Student: How does a binder hold a surface where acidic side chains surround hydrophobic and aromatic ones? It has to cover the greasy patches while giving nearby carboxylates polar partners. That is the problem this bacterial VOC domain-containing protein poses for a nanobody.

The target sequence is: MEMIPPGRLGWLDLTVDAAPEVRDFYSRVIGWKPEGVEMDGYDDFNMLDDTGEPAAGICHRKGMNAGIPPVWIPYFIVEDIETATKQAVRNGGEEVELRREEDGTLVLSILKDPAGAVFALFQSEEMDDEEDED

The starting nanobody is: DVQLVESGGGLVQPGGSLRLSCAASESITIYHALAWYRQGPGEQRELVAVIIKLDLTNYADSVKGRFTISRDNAKNMVYLLMSNLRPEDTAVYYCNRGTSEPWGQGTQVTVSS

Computed backbone of the complex, before any changes:
């Protein structure tokens, strides 16, 4: 499976004003190795483990990320992000930021739970374990 | 040390389409960031499209709505579907992982009558 099943932790991001310094902090503490990801005139960072697998992101609070709270944000995978986001709000959560593609498709929800903890929702891509249609 | 090999370029008329391919020598996952760049004659290399964790994408303004980046992690492939091509899209196109990786040879796209 190249997809992450609904209900699982899918990613972990940290978005901060001092991203290069924080990048280096976590490199020293955890042993992660940064790999630059070009944004609009600057790099954000994938933090790689010993196998070269990205383990987490460390991003600048710039551009589209300017409004993101400076805490580690877990991304949880859900089957239907529109429904899950509505459920979060109906159950005492708050929207922090919703990101939509140009066609209106919701692709990321950054939210707070009723205790004020920040998390994000991301929709699993078509979970296609249909057997071969042959 | 990941090697990335571009292919699929060619000569196409304005308004035409091409699909570029990028083959990675090592496994890529939904967490890796992969990007297409291009470099026209005498110009600096510029970012065209990026696909990052969880298949989120971003595009240069000049190609939004015309180009689509995608990947097939089971095949270690990244693609750039280019449509409605214009003469100013003429360039050598490169794929890369990370901003400090060595560049491959690229694949030439020429949009000309």

Tutor: Every structure and binding effect here comes from a computational prediction and its interface score, rather than from measurement. Residues are numbered sequentially along each chain, without an antibody scheme.

Student: The starting nanobody is our working design, then. What does I30S+I52G+E101D do, with an edit in each CDR?

Tutor: It brings a large predicted loss, with no reliable placement of the binder. Originally I30 rests against target I4, I52 grazes target V37, and E101 has no lasting partner. Shrinking both isoleucines may remove support, but the edits' effects cannot be separated.

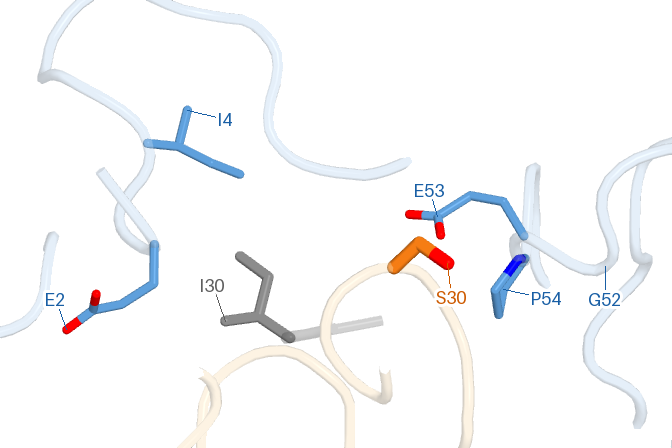
I30S is overlaid on the earlier pose near target I4 and E53, with the old side chain gray, the new one orange and target residues blue. Dashes in these pictures mark polar contacts in a single prediction; the discussion ignores those that don't recur across predictions.

Student: What about V50L+D55N+L56I, all in CDR2?

Tutor: The modelled interface improves, and this becomes the working design. L50 reaches target V37, where valine has no steady contact. N55 hydrogen-bonds to target E125, replacing a close pairing of negative charges. I56 keeps target F122 but gives up V107. Added packing and reduced repulsion are both plausible contributors.

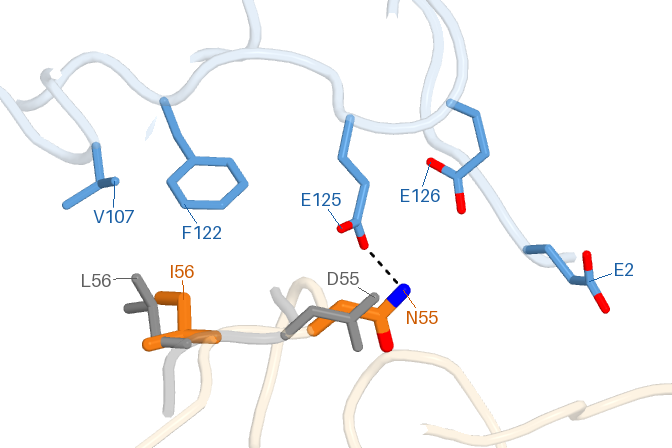
D55N and L56I appear with target V107, F122 and E125.

Student: And I52K+K53H+N58S in the same loop?

Tutor: It is superior by the score, so all three edits carry forward. H53 loses lysine's salt bridge to target D13, but stays against target W11 and adds a hydrogen bond to it. K52 only brushes target V37 and M39, and position 58 remains unengaged. No single edit can take the credit.

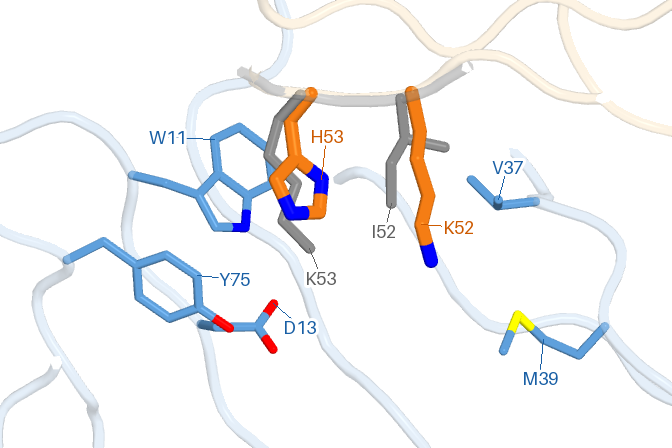
K53H and I52K are shown with target W11, D13, V37 and M39.

Student: How does Y31V+I56L+R97Y fare?

Tutor: It is expected to be a much weaker binder, and its placement is uncertain. In the working design, CDR1's Y31 lies against target I4, W11, E53 and P54, while CDR3's R97 forms a salt bridge with target E35. Losing that ring and charge probably matters more than restoring the original L56.

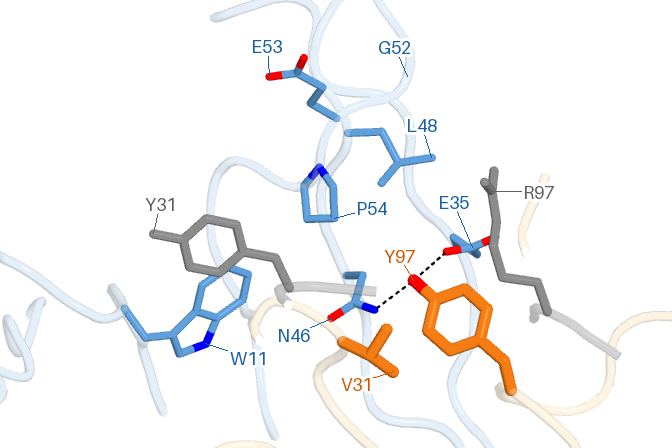
Y31V and R97Y appear with target W11, E35, E53 and P54.

Student: What happens with Y31F+L50A+R97I?

Tutor: The modelled interface deteriorates sharply, leaving no trustworthy pose. Phenylalanine keeps the ring but lacks the hydroxyl, alanine shortens the side chain that meets target V37, and isoleucine cannot pair with the charge of target E35. Any of these could contribute.

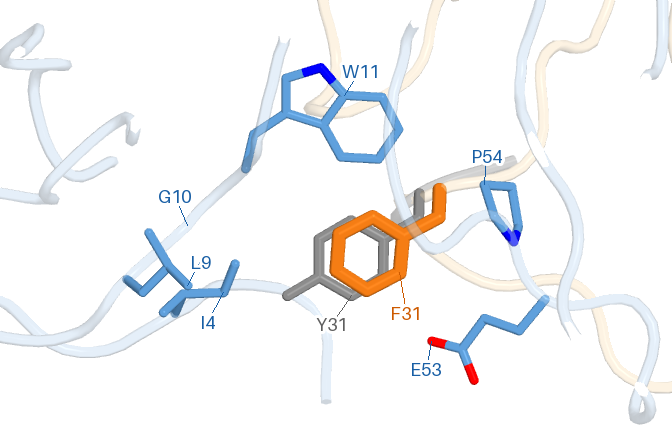
Y31F is overlaid on the earlier pose beside target I4, W11 and P54.

Student: What does G98Y do alone in CDR3?

Tutor: It is far inferior by the score, with no dependable bound arrangement. G98 skims target E35 and G36, between the binder's contact residues R97 and T99. A ring may not fit there, or the loop may need glycine's backbone freedom.

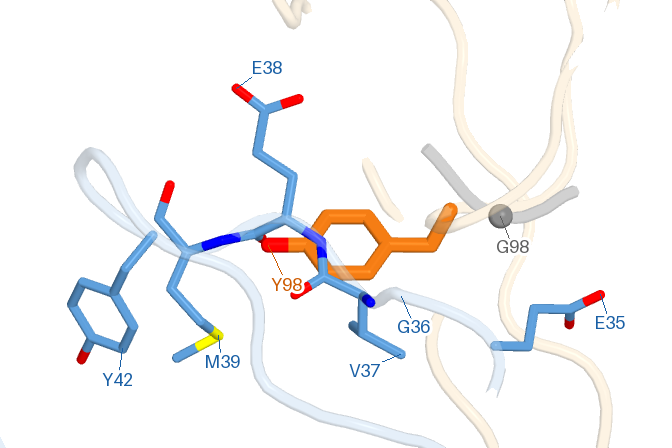
G98Y is laid onto the earlier pose near target E35, G36 and V37.

Student: How does the round with H53K+L54F+T99R turn out?

Tutor: The predicted loss is large, and the binder sits differently. K53 trades target W11 for a salt bridge to D13. F54 meets target W11, Y75 and F122, losing leucine's contacts with G10 and I77. In CDR3, R99 pairs with target E38 but leaves threonine's contacts with G36 and V37. New salt bridges apparently need not make a better fit.

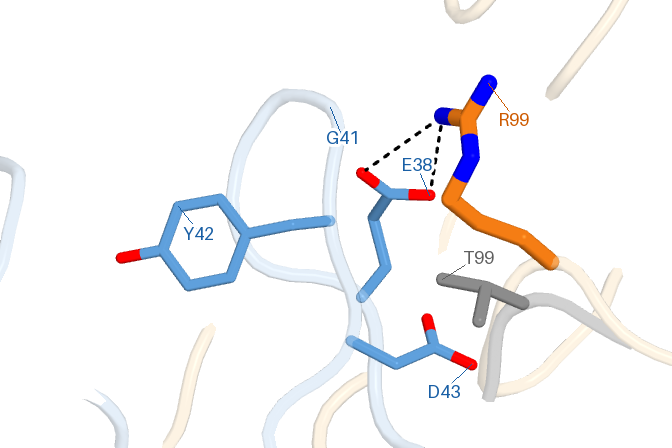
T99R appears with target E38, Y42 and D43, with the old binder laid onto the new pose.

Student: And L34M in CDR1?

Tutor: The score is essentially unchanged, so the working design keeps leucine. Neither side chain consistently reaches the target, although T99 gains a backbone hydrogen bond with target G36.

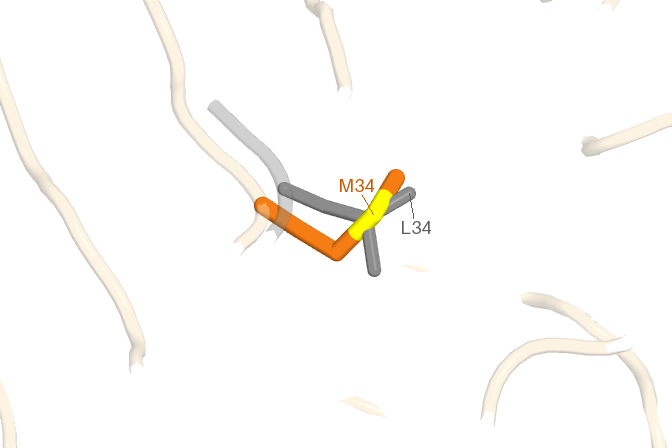
L34M is shown with no target residue close enough to draw.

Student: What about G98M?

Tutor: A much weaker binder is expected, and no convincing pose emerges. Even a flexible side chain fares badly where glycine skirts target E35 and G36, suggesting that the difficulty goes beyond tyrosine's rigid ring.

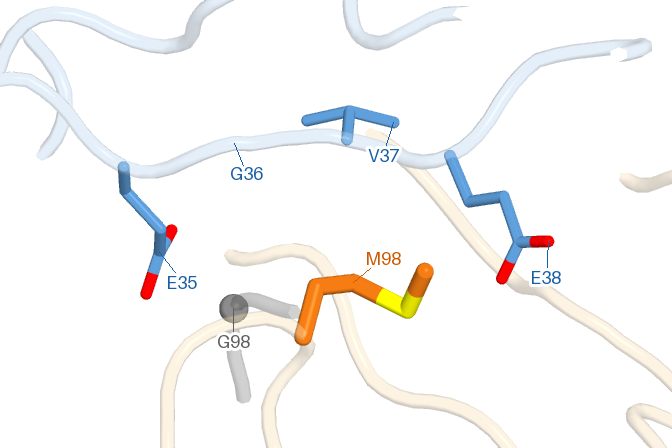
G98M appears beside target E35, G36, V37 and E38.

Student: What does E101N do in CDR3?

Tutor: It gives a predicted gain and joins the working design. Neither residue has a stable target contact, so the explanation is probably indirect. T99 gains the backbone bond to target G36, but that also happens with L34M without benefit. Removing a negative charge may suit this acidic target.

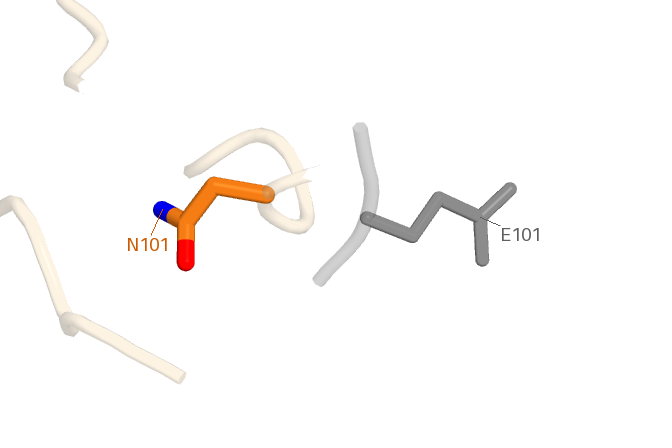
E101N is shown with no target residue within drawing range.

Student: How about T29N+I56N+T99I, across the three loops?

Tutor: That is far inferior by the score, and the binder cannot be placed reliably. In the working design, T29 hydrogen-bonds to target E53, I56 rests on target F122, and T99 hydrogen-bonds to target D43. Making position 56 polar and removing the hydroxyl at 99 may mismatch both partners.

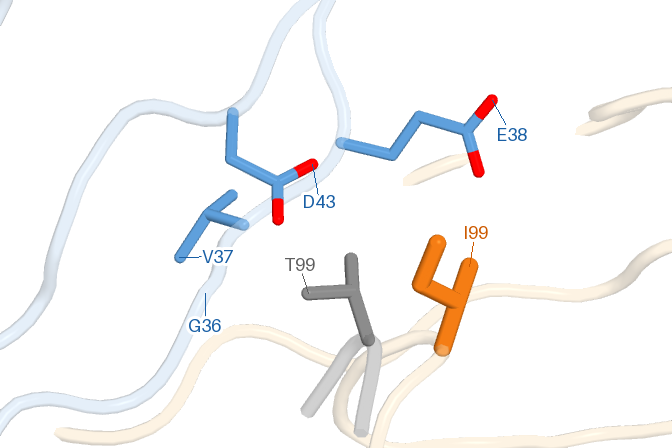
T99I is overlaid on the earlier pose with target G36, E38 and D43.

Student: What comes of L50F?

Tutor: The modelled interface deteriorates, so leucine stays. Phenylalanine keeps target V37 and also reaches E38. The contacts don't clearly explain the loss, though a bulky nonpolar ring may be a poor neighbour for that carboxylate.

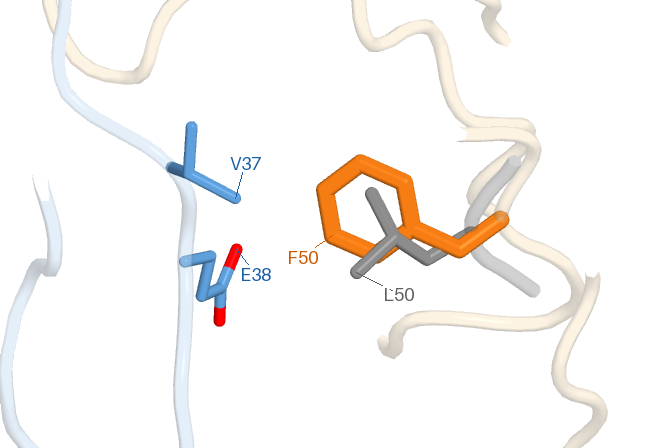
L50F appears with target V37 and E38.

Student: And H32T+L54D+N55H, in CDR1 and CDR2?

Tutor: A large loss is predicted, with a changed pose. T32 bonds to target N46 instead of the G52 backbone. D54 leaves target I77 and F122 for a salt bridge with the target's R99, and H55 exchanges target E125 for V107. A carboxylate plausibly suits leucine's hydrophobic patch poorly, though this round doesn't isolate it.

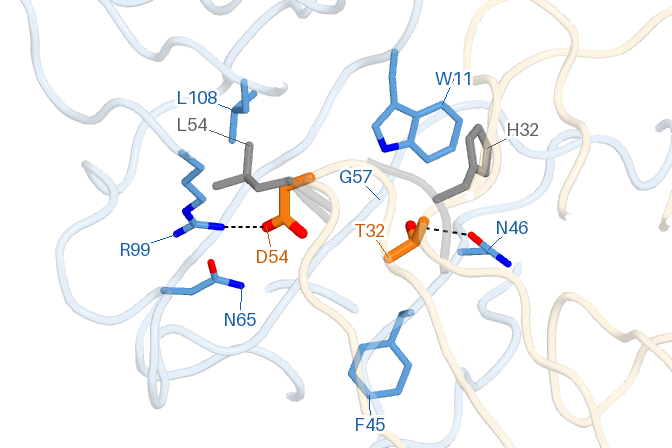
H32T and L54D appear with target N46 and R99, with the old binder laid onto the new pose.

Student: What does I30A+Y31L+G98P give?

Tutor: It is expected to bind much more weakly, with no credible pose. I30 only grazes the target's N-terminus, so likelier causes are losing Y31's ring beside target W11 and constraining CDR3 with proline.

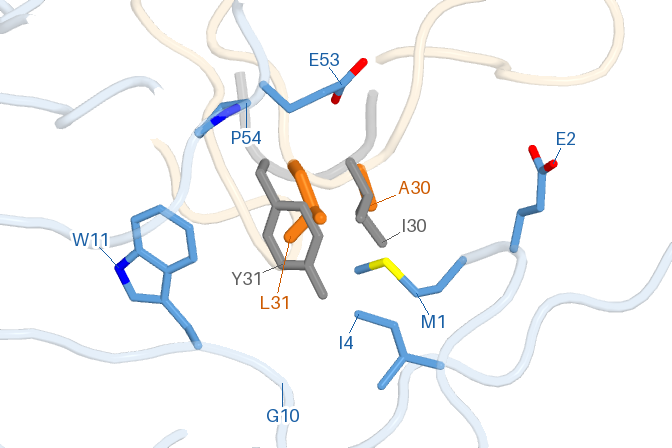
Y31L and I30A are shown with target M1, I4, W11 and P54.

Student: What about Y31D+R97T+G98L?

Tutor: By the score it is greatly inferior, and its placement is unresolved. It replaces the ring beside target W11 with an acid, removes the positive partner of target E35, and adds bulk near target G36. Each is a plausible liability.

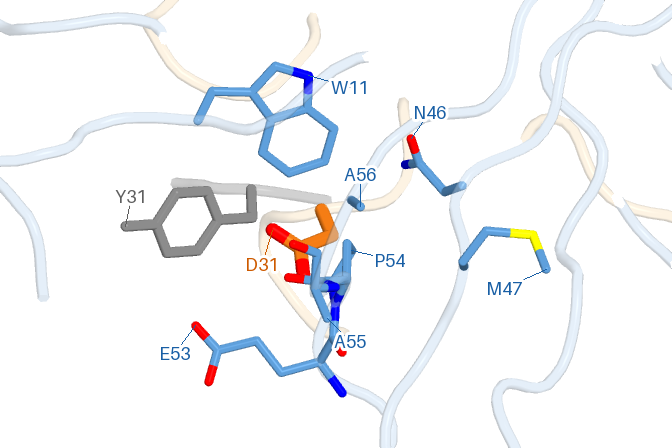
Y31D is laid onto the earlier pose near target W11, E53 and P54.

Student: How does G98Y fare now that the working design carries N101?

Tutor: Again the predicted loss is large, with no reliable pose. N101 does not appear to make tyrosine any easier to accommodate beside target E35 and G36.

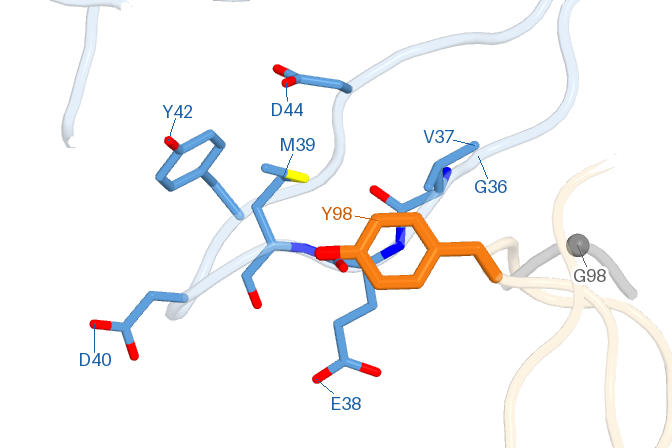
G98Y is overlaid on the earlier pose beside target G36, V37 and E38.

Student: And L50F+I56L+G98A?

Tutor: The modelled interface deteriorates severely, leaving the binder's position uncertain. L50F, beside target V37, causes a smaller loss alone, and L56 meets target F122 in the starting design. Even alanine may therefore be too much at 98, although the combination could be responsible.

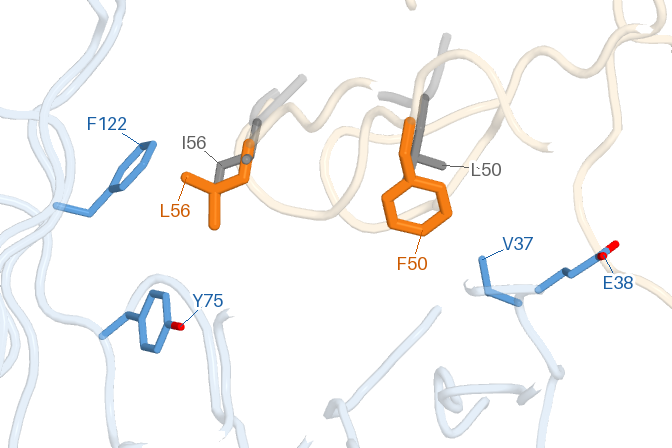
L50F and I56L appear with target V37, E38, Y75 and F122.

Student: Which design is best overall?

Tutor: The one carrying V50L+I52K+K53H+D55N+L56I+N58S+E101N. It is far superior to the start by the score, and its interface is confidently predicted.

Its sequence is: DVQLVESGGGLVQPGGSLRLSCAASESITIYHALAWYRQGPGEQRELVALIKHLNITSYADSVKGRFTISRDNAKNMVYLLMSNLRPEDTAVYYCNRGTSNPWGQGTQVTVSS

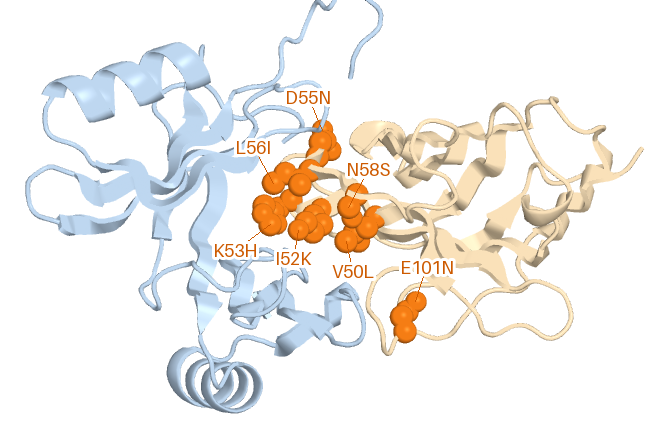
The whole final complex shows the target in pale blue and the binder in pale orange, with side chains that differ from the start as orange spheres.

Student: So what does this target want from a binder?

Tutor: The predictions favor hydrophobic cover with polar partners for the surrounding acids. In CDR1, that means aromatic Y31 against target I4, W11 and P54, flanked by hydrogen bonds from T29 and H32. In CDR2, aliphatic L50 covers target V37, L54 and I56 cover the patch around target F122, H53 bonds to target W11, and neutral N55 bonds to target E125. Framework Y37 bonds to target E38. In CDR3, they favor positive R97 for target E35, glycine at 98, small, polar T99 for target G36 and D43, and neutral asparagine over glutamate at 101.

Many of these preferences rest on modelled contacts or combined edits. The clearest things to avoid, judging from single edits, are bulky side chains at binder position 98 and phenylalanine at 50.